Side-chain replacements in a nanobody against a HicA toxin

The starting design was a 124-residue nanobody modelled against a helix and the neighbouring strands of a bacterial addiction module toxin of the HicA family.

Target sequence: MSPRLRRLSGREVVRALGSFGFVVISIRGSHARMRRVLPEGSEQNLTIPLHRELDVGTLAAIYRQASQFVPPEQLKPIFYHR

Starting nanobody: QVQLVESGGGLVQAGGSLRLSCAASGFTGRILNMAWFRRAPGKEREFVAAIDLLLDMTFYTDSVKGRFTISRDHAKNTVSLQMNSLRPEDTAVYYCAALVREPGAPPDGAKLYWGQGTRVTVSA

A model of the two together, with the target as the first chain:
């Protein structure tokens, strides 16, 4: 059985990404743009919808995008049930 | 000119507490985020805690959750880090940082400012 996605709000996703050092640099409508700058100066960007409950497709897309920057083993417990 | 000045570092026994403070001055733009980072001997600087002013949220790296509390006095542009239940692995130079969008900057144009650091040593 594949693990099931948790029910997460946009603010909960922002909080989780913030624990890895991403910061909110702007809010446009219902979306927060988050950025993390690596020691060598490169920038990692994510855009997070701030809805009170994110749909499954949106959460899965965010998980995939964030996995490019944060090891999936650290993200899985946040996004998925055991 | 923009200045961040840390204080409150020192030597403390494991299990003890310290409170760090960072005073910000000289900002002409909007402060978006204030944060604490640390650098342990022989390691890279790592994120510790932050307070976000756009969403009014606080963040902590996993190793300090439940032990450290970040807070801000908006009237004085001061951020503090209350560090409880300190462990030897918390030994590091702690740096204050502020993310600021200067007047006239593009929407994604924020600049990160750093303090000089304050040393925290936690003895066994």
């Amino acid at each position: 059985m594949s693990p099931r996605l948790r029910r997460l709000s946009g603010r909960e996703v922002v909080r989780a990404l913030g624990s890895f050092g991403f910061v909110v640099i702007s809010i446009r409508g219902s979306h927060a743009r988050m950025r993390r700058v690596l020691p060598e100066g490169s920038e990692q960007n994510l855009t997070i919808p701030l809805h009170r409950e994110l749909d499954v497709g949106t959460l899965a897309a965010i998980y995939r995008q964030a996995s490019q920057f944060v090891p999936p083993e650290q993200l899985k417990p946040i996004f998925y049930h055991r | 000119q923009v200045q961040l000045v840390e204080s409150g570092g020192g030597l403390v026994q494991a299990g003890g507490s310290l409170r760090l403070s960072c005073a910000a001055s000289g900002f002409t733009g909007r402060i978006l985020n204030m944060a604490w980072f640390r650098r342990a001997p022989g390691k890279e600087r790592e994120f510790v805690a932050a307070i976000d002013l756009l969403l009014d949220m606080t963040f902590y790296t996993d190793s300090v959750k439940g032990r450290f509390t970040i807070s801000r006095d908006h009237a004085k542009n001061t951020v503090s880090l209350q560090m409880n239940s300190l462990r030897p692995e918390d030994t590091a130079v702690y740096y204050c940082a502020a993310l600021v969008r200067e007047p006239g900057a593009p929407p994604d144009g924020a600049k990160l400012y750093w303090g000089q650091g304050t040393r925290v040593t936690v003895s066994a």

All structures and binding outcomes here were computed, not measured. Numbering is sequential along each chain, not by an antibody scheme.

In the nanobody's CDR2 loop, Asp52 and Leu54 rested on target Val24, while Leu55, Met57, Thr58 and Phe59 lined the target helix around Arg11, Val14 and Arg15. Asn33 of CDR1 met target Val23. From CDR3, Arg101 hydrogen-bonded to the backbone of target Ile25, and Asp108 formed a salt bridge with target Arg33. Each variant was built on the incumbent, the best design so far.

1. In the modelled complex, the variant with serine in place of Gly109 bound about as favorably as the starting design, which remained the incumbent. Neither residue made lasting contact with the target, so the added hydroxyl apparently had no partner there.

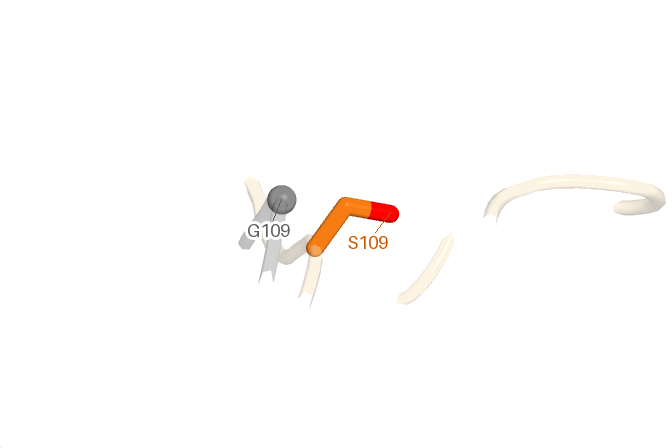
Serine in place of Gly109, with no target residue near enough to draw; close-ups show old side chains gray, new ones orange and target residues blue. Here and below, any dashes link polar atoms that lie close in one sampled model; a bond that most other predictions lack is treated as absent in the text.

2. Introducing glutamine in place of Pro107 left predicted binding about steady and was not kept. Proline only grazed target Ile25 and Ser26. Glutamine also reached target Arg28, but all its contacts remained marginal.

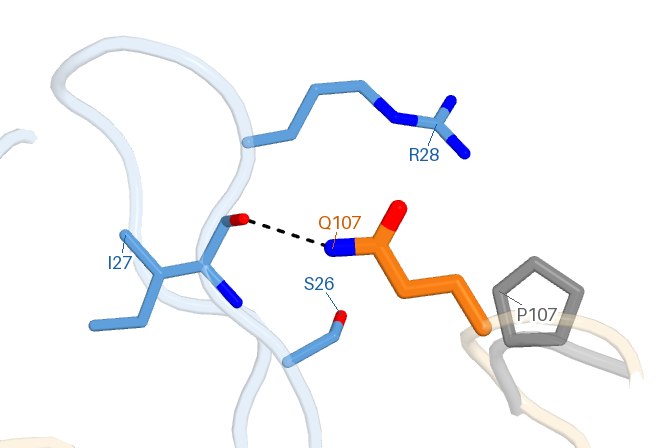
Glutamine in place of Pro107, beside target Ser26, Ile27 and Arg28.

3. Given tryptophan in place of Leu54, tyrosine in place of Met57 and glutamine in place of Asp108, the variant was expected to bind far less well than the incumbent. It could not be placed reliably on the target. Larger rings may have crowded target Val24 and the helix, and glutamine lacked the charge that had paired with target Arg33, but these effects were not separated.

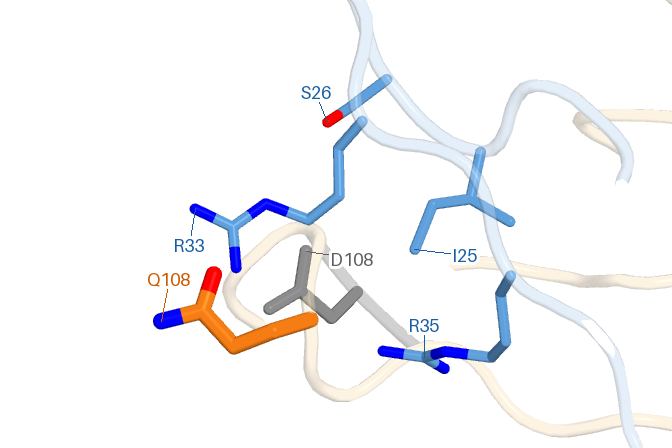
Glutamine in place of Asp108, with target Ile25, Ser26, Arg33 and Arg35.

4. With leucine in place of Thr58, glycine in place of Pro106 and serine in place of Gly109, predicted affinity stood above the incumbent's, and all three were carried forward. The contacts did not explain the gain. Position 58 traded a backbone hydrogen bond to target Arg15 for a glancing touch, and the other two had no stable target contact before or after.

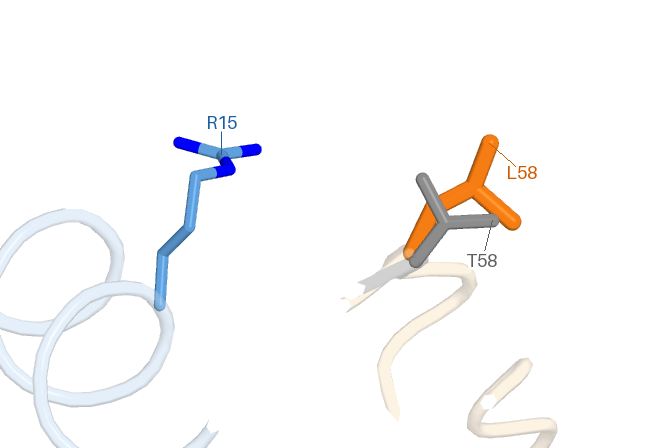
Leucine in place of Thr58, next to target Arg15.

5. In the model, the variant with tyrosine in place of Asp52 bound far less favorably than the incumbent. Aspartate had fitted against target Val24, whereas tyrosine left the binding arrangement uncertain. The site probably had too little room for a ring.

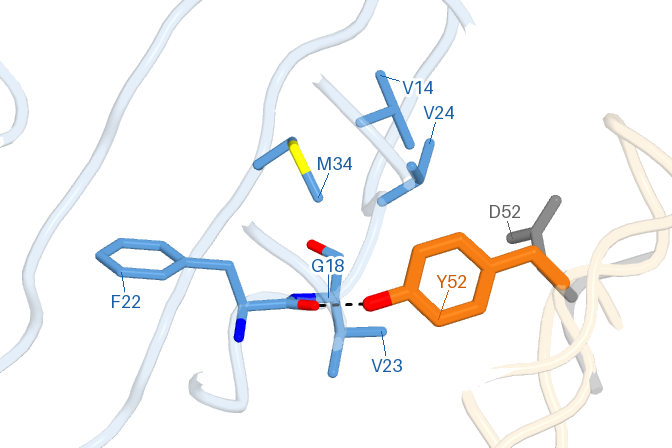
Tyrosine in place of Asp52, among target residues including Val23, Val24 and Met34.

6. Introducing histidine in place of Leu54, tyrosine in place of Phe59 and glycine in place of Arg101 gave much looser predicted binding. Histidine stayed against the target strand, and tyrosine kept phenylalanine's helix contacts. Glycine lost the hydrogen bond to target Ile25, a plausible but unisolated cause. Elsewhere, binder Leu55 left target Leu50 and binder Asp108 lost a hydrogen bond to target Ser26, which binder Pro107 now touched.

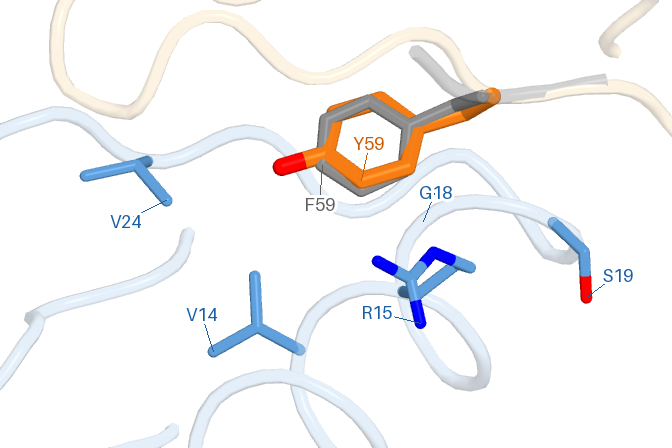
Tyrosine in place of Phe59, facing target Val14, Arg15 and Gly18.

7. Given glutamine in place of Arg101 and threonine in place of Asp108, binding was expected to fall far short of the incumbent's. The original pair had bonded to target Ile25, Ser26 and Arg33. No dependable complex emerged, perhaps because shorter, neutral side chains could not maintain those links.

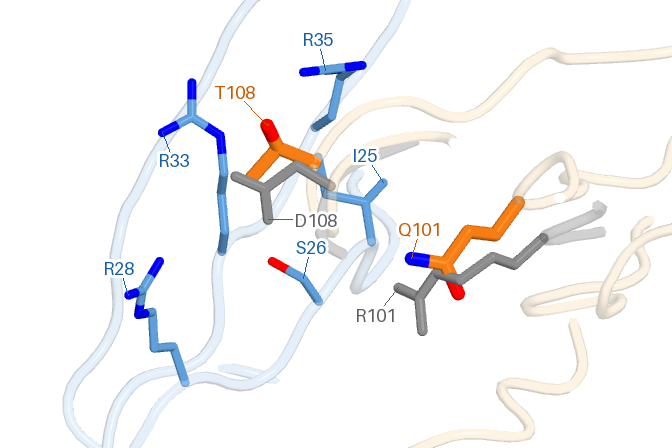
Glutamine in place of Arg101 and threonine in place of Asp108, near target Ile25, Ser26 and Arg33.

8. With methionine in place of Asn33, computed affinity stood far below the incumbent's. Asparagine had lain against target Val23, but the variant's position was unresolved. Methionine may have been too long, or the polar amide may have helped shape the nanobody's loops.

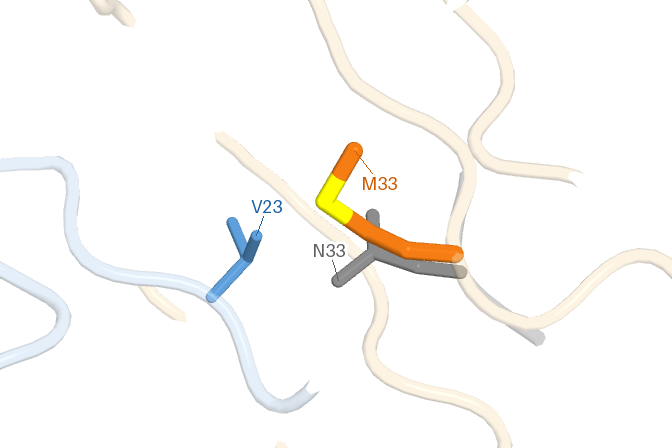
Methionine in place of Asn33, beside target Val23.

9. When modelled, the variant with tryptophan in place of both Leu54 and Phe59, and phenylalanine in place of Pro107, bound far less favorably than the incumbent. Its contacts could not be assigned. Leucine had fitted against target Val24, Ser26 and Ile27, and binder Phe59 against the helix, so overcrowding was a reasonable inference.

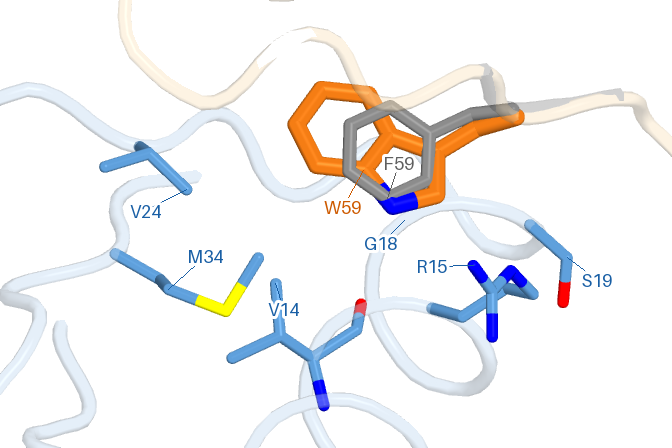
Tryptophan in place of Phe59, overlaid on the earlier design's pose, near target Val14, Arg15 and Gly18.

10. Introducing tyrosine in place of Asp108 made predicted binding much looser. Aspartate had supplied a hydrogen bond to target Ser26 and a salt bridge to target Arg33; tyrosine yielded no trustworthy placement. Consistent with variants 3 and 7, this suggested that a small, negative side chain suited this arginine-rich patch.

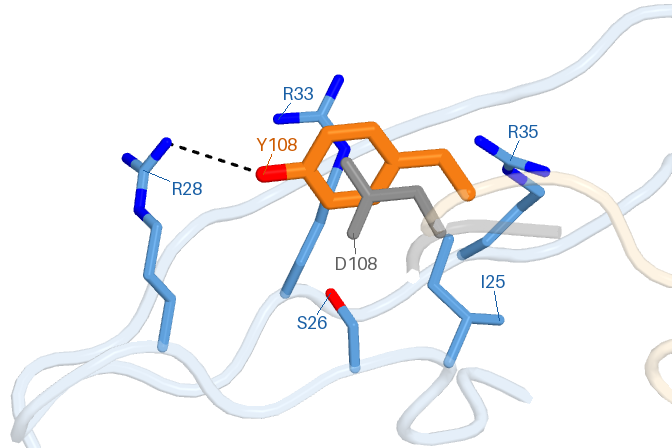
Tyrosine in place of Asp108, with target Ser26, Arg28, Arg33 and Arg35.

11. Given isoleucine in place of both Leu55 and Leu99, the variant was expected to surpass the incumbent in binding, and both were kept. Position 55 held on to target Arg11 and Leu50 while shifting from target Val14 and Ile27 to Val24. Position 99 moved from target Ile25 to Val23. Binder Asp52 gained a hydrogen bond to the target's Val24 backbone and binder Ala110 met target Ile25, although binder Leu54 left target Ile27. Branching nearer the backbone, at either position, may have refined the fit.

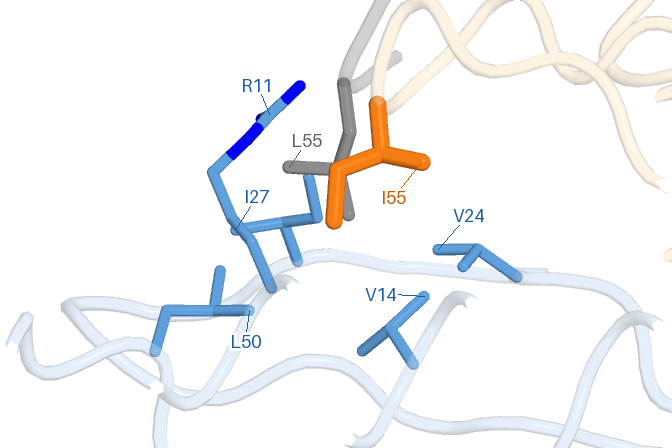
Isoleucine in place of Leu55, among target Arg11, Val14, Val24, Ile27 and Leu50.

12. With valine in place of Asn33 and glutamate in place of Asp52, predicted affinity stood far below the incumbent's. The variant lacked a well-defined position on the target. Glutamate kept the charge but may have overshot the hydrogen bond to target Val24, while valine removed the amide beside target Val23. Either could have been responsible.

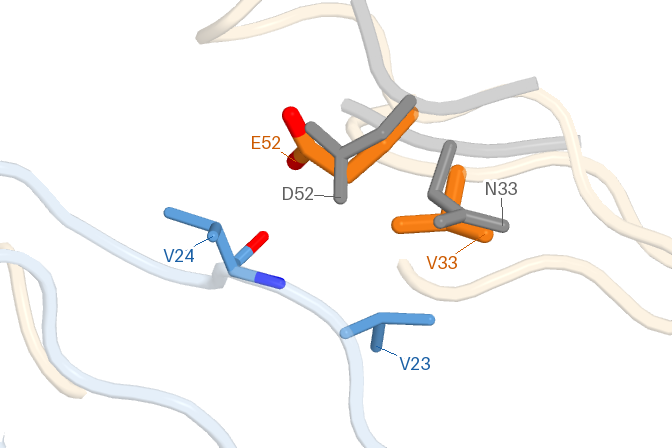
Valine in place of Asn33 and glutamate in place of Asp52, against target Val23 and Val24.

13. In the modelled complex, the variant with arginine in place of Ile99 bound more favorably than the incumbent and succeeded it. Where isoleucine had touched target Val23, arginine lay along target Arg35 and formed a salt bridge with target Glu43. Binder Phe37 and Trp114 also met target Val37, and binder Phe59 reached target Val23. These gains apparently outweighed repulsion between the two arginines.

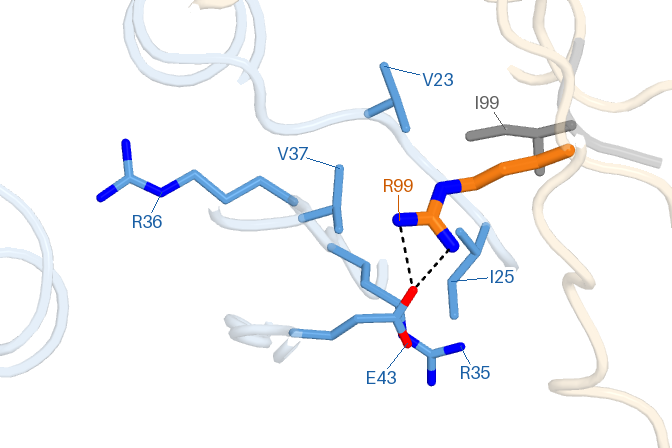
Arginine in place of Ile99, with target Val23, Arg35, Val37 and Glu43.

14. Introducing serine in place of Phe59 and tyrosine in place of Ala110 loosened predicted binding. Serine retained target Gly18 but gave up target Val14, Arg15 and Val23. Tyrosine stayed on target Ile25 and added hydrogen bonds to target Arg35 and Glu43, while binder Arg99 parted from target Arg35 and binder Leu32 from target Ile25. The new bonds seemingly did not repay the lost packing.

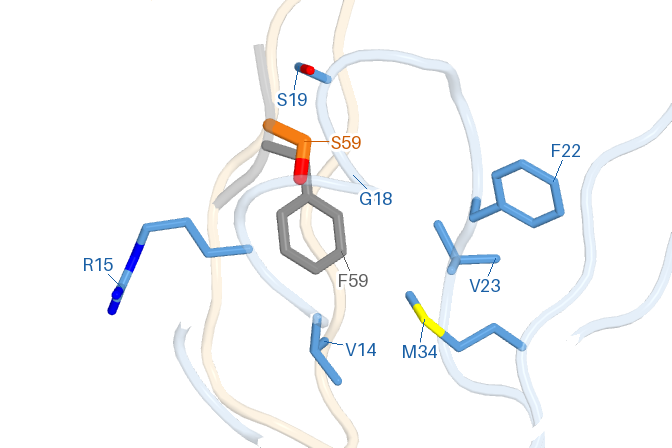
Serine in place of Phe59, facing target Val14, Arg15, Gly18 and Val23.

15. Given phenylalanine in place of Leu32, aspartate in place of Ile55 and leucine in place of Phe59, binding was expected to fall far short of the incumbent's. No reliable arrangement was found. Aspartate would have brought charge against hydrophobic target Val24 and Leu50, though added bulk at target Ile25 or losing the ring on the helix could also have mattered.

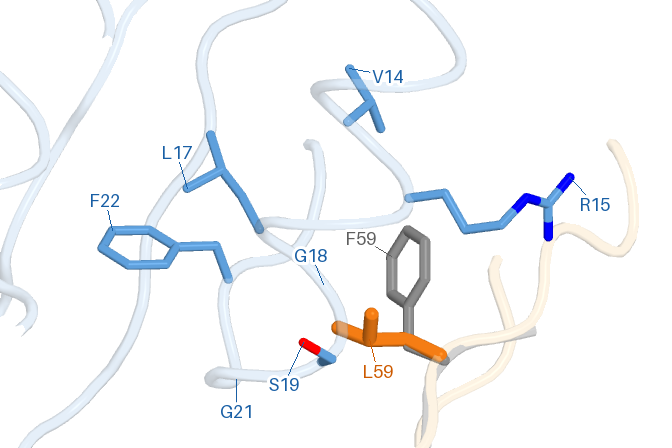
Leucine in place of Phe59, overlaid on the earlier design's pose, near target Val14, Arg15 and Gly18.

16. With glutamine in place of Ala110, computed affinity stood about level with that of the incumbent, which was retained. Both residues leaned on target Ile25, so the longer side chain seemed tolerated without adding much, even though binder Met57 gained contact with target Val14.

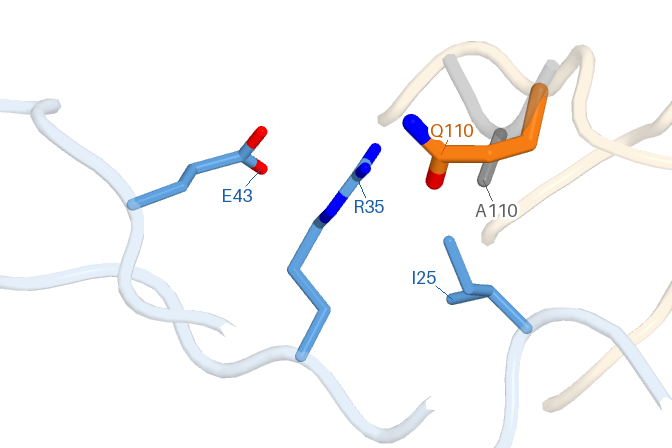
Glutamine in place of Ala110, beside target Ile25, Arg35 and Glu43.

The best design was variant 13, predicted to bind far better than the start. It carried isoleucine in place of Leu55, leucine in place of Thr58, arginine in place of Leu99, glycine in place of Pro106 and serine in place of Gly109.

Final nanobody: QVQLVESGGGLVQAGGSLRLSCAASGFTGRILNMAWFRRAPGKEREFVAAIDLLIDMLFYTDSVKGRFTISRDHAKNTVSLQMNSLRPEDTAVYYCAARVREPGAGPDSAKLYWGQGTRVTVSA

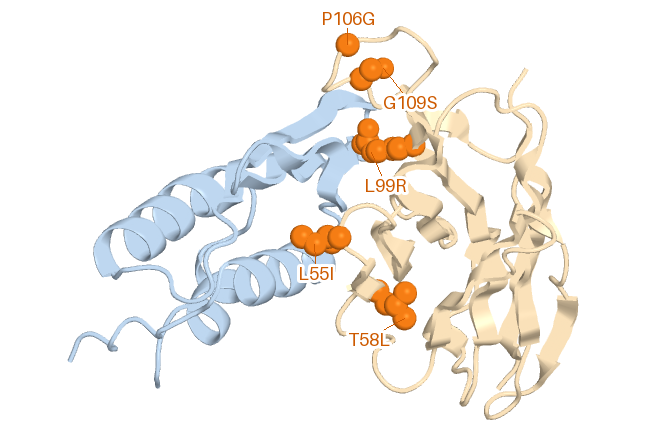
The final complex, with the target pale blue, the nanobody pale orange and side chains that differ from the start as orange spheres.

The predictions favored a closely fitted hydrophobic surface: binder Phe59 and Met57 on the target helix, binder Leu54 and Ile55 on target Val24, and the nanobody's framework aromatics on target Val37. They also favored well-placed charged side chains, with binder Asp52 and Arg101 bonding to the target backbone at Val24 and Ile25, and binder Arg99 reaching target Glu43. Binder Asp108 kept its hydrogen bond to target Ser26, though its earlier salt bridge was absent from the final model.

They argued against a long side chain at binder position 33 and a bulky ring at 52 or 108. Less directly, since these changes came in combination, they disfavored rings at 54, charge at 55, and giving up Phe59 or Arg101. Binder positions 107, 109 and 110 each accepted a polar replacement with little predicted effect.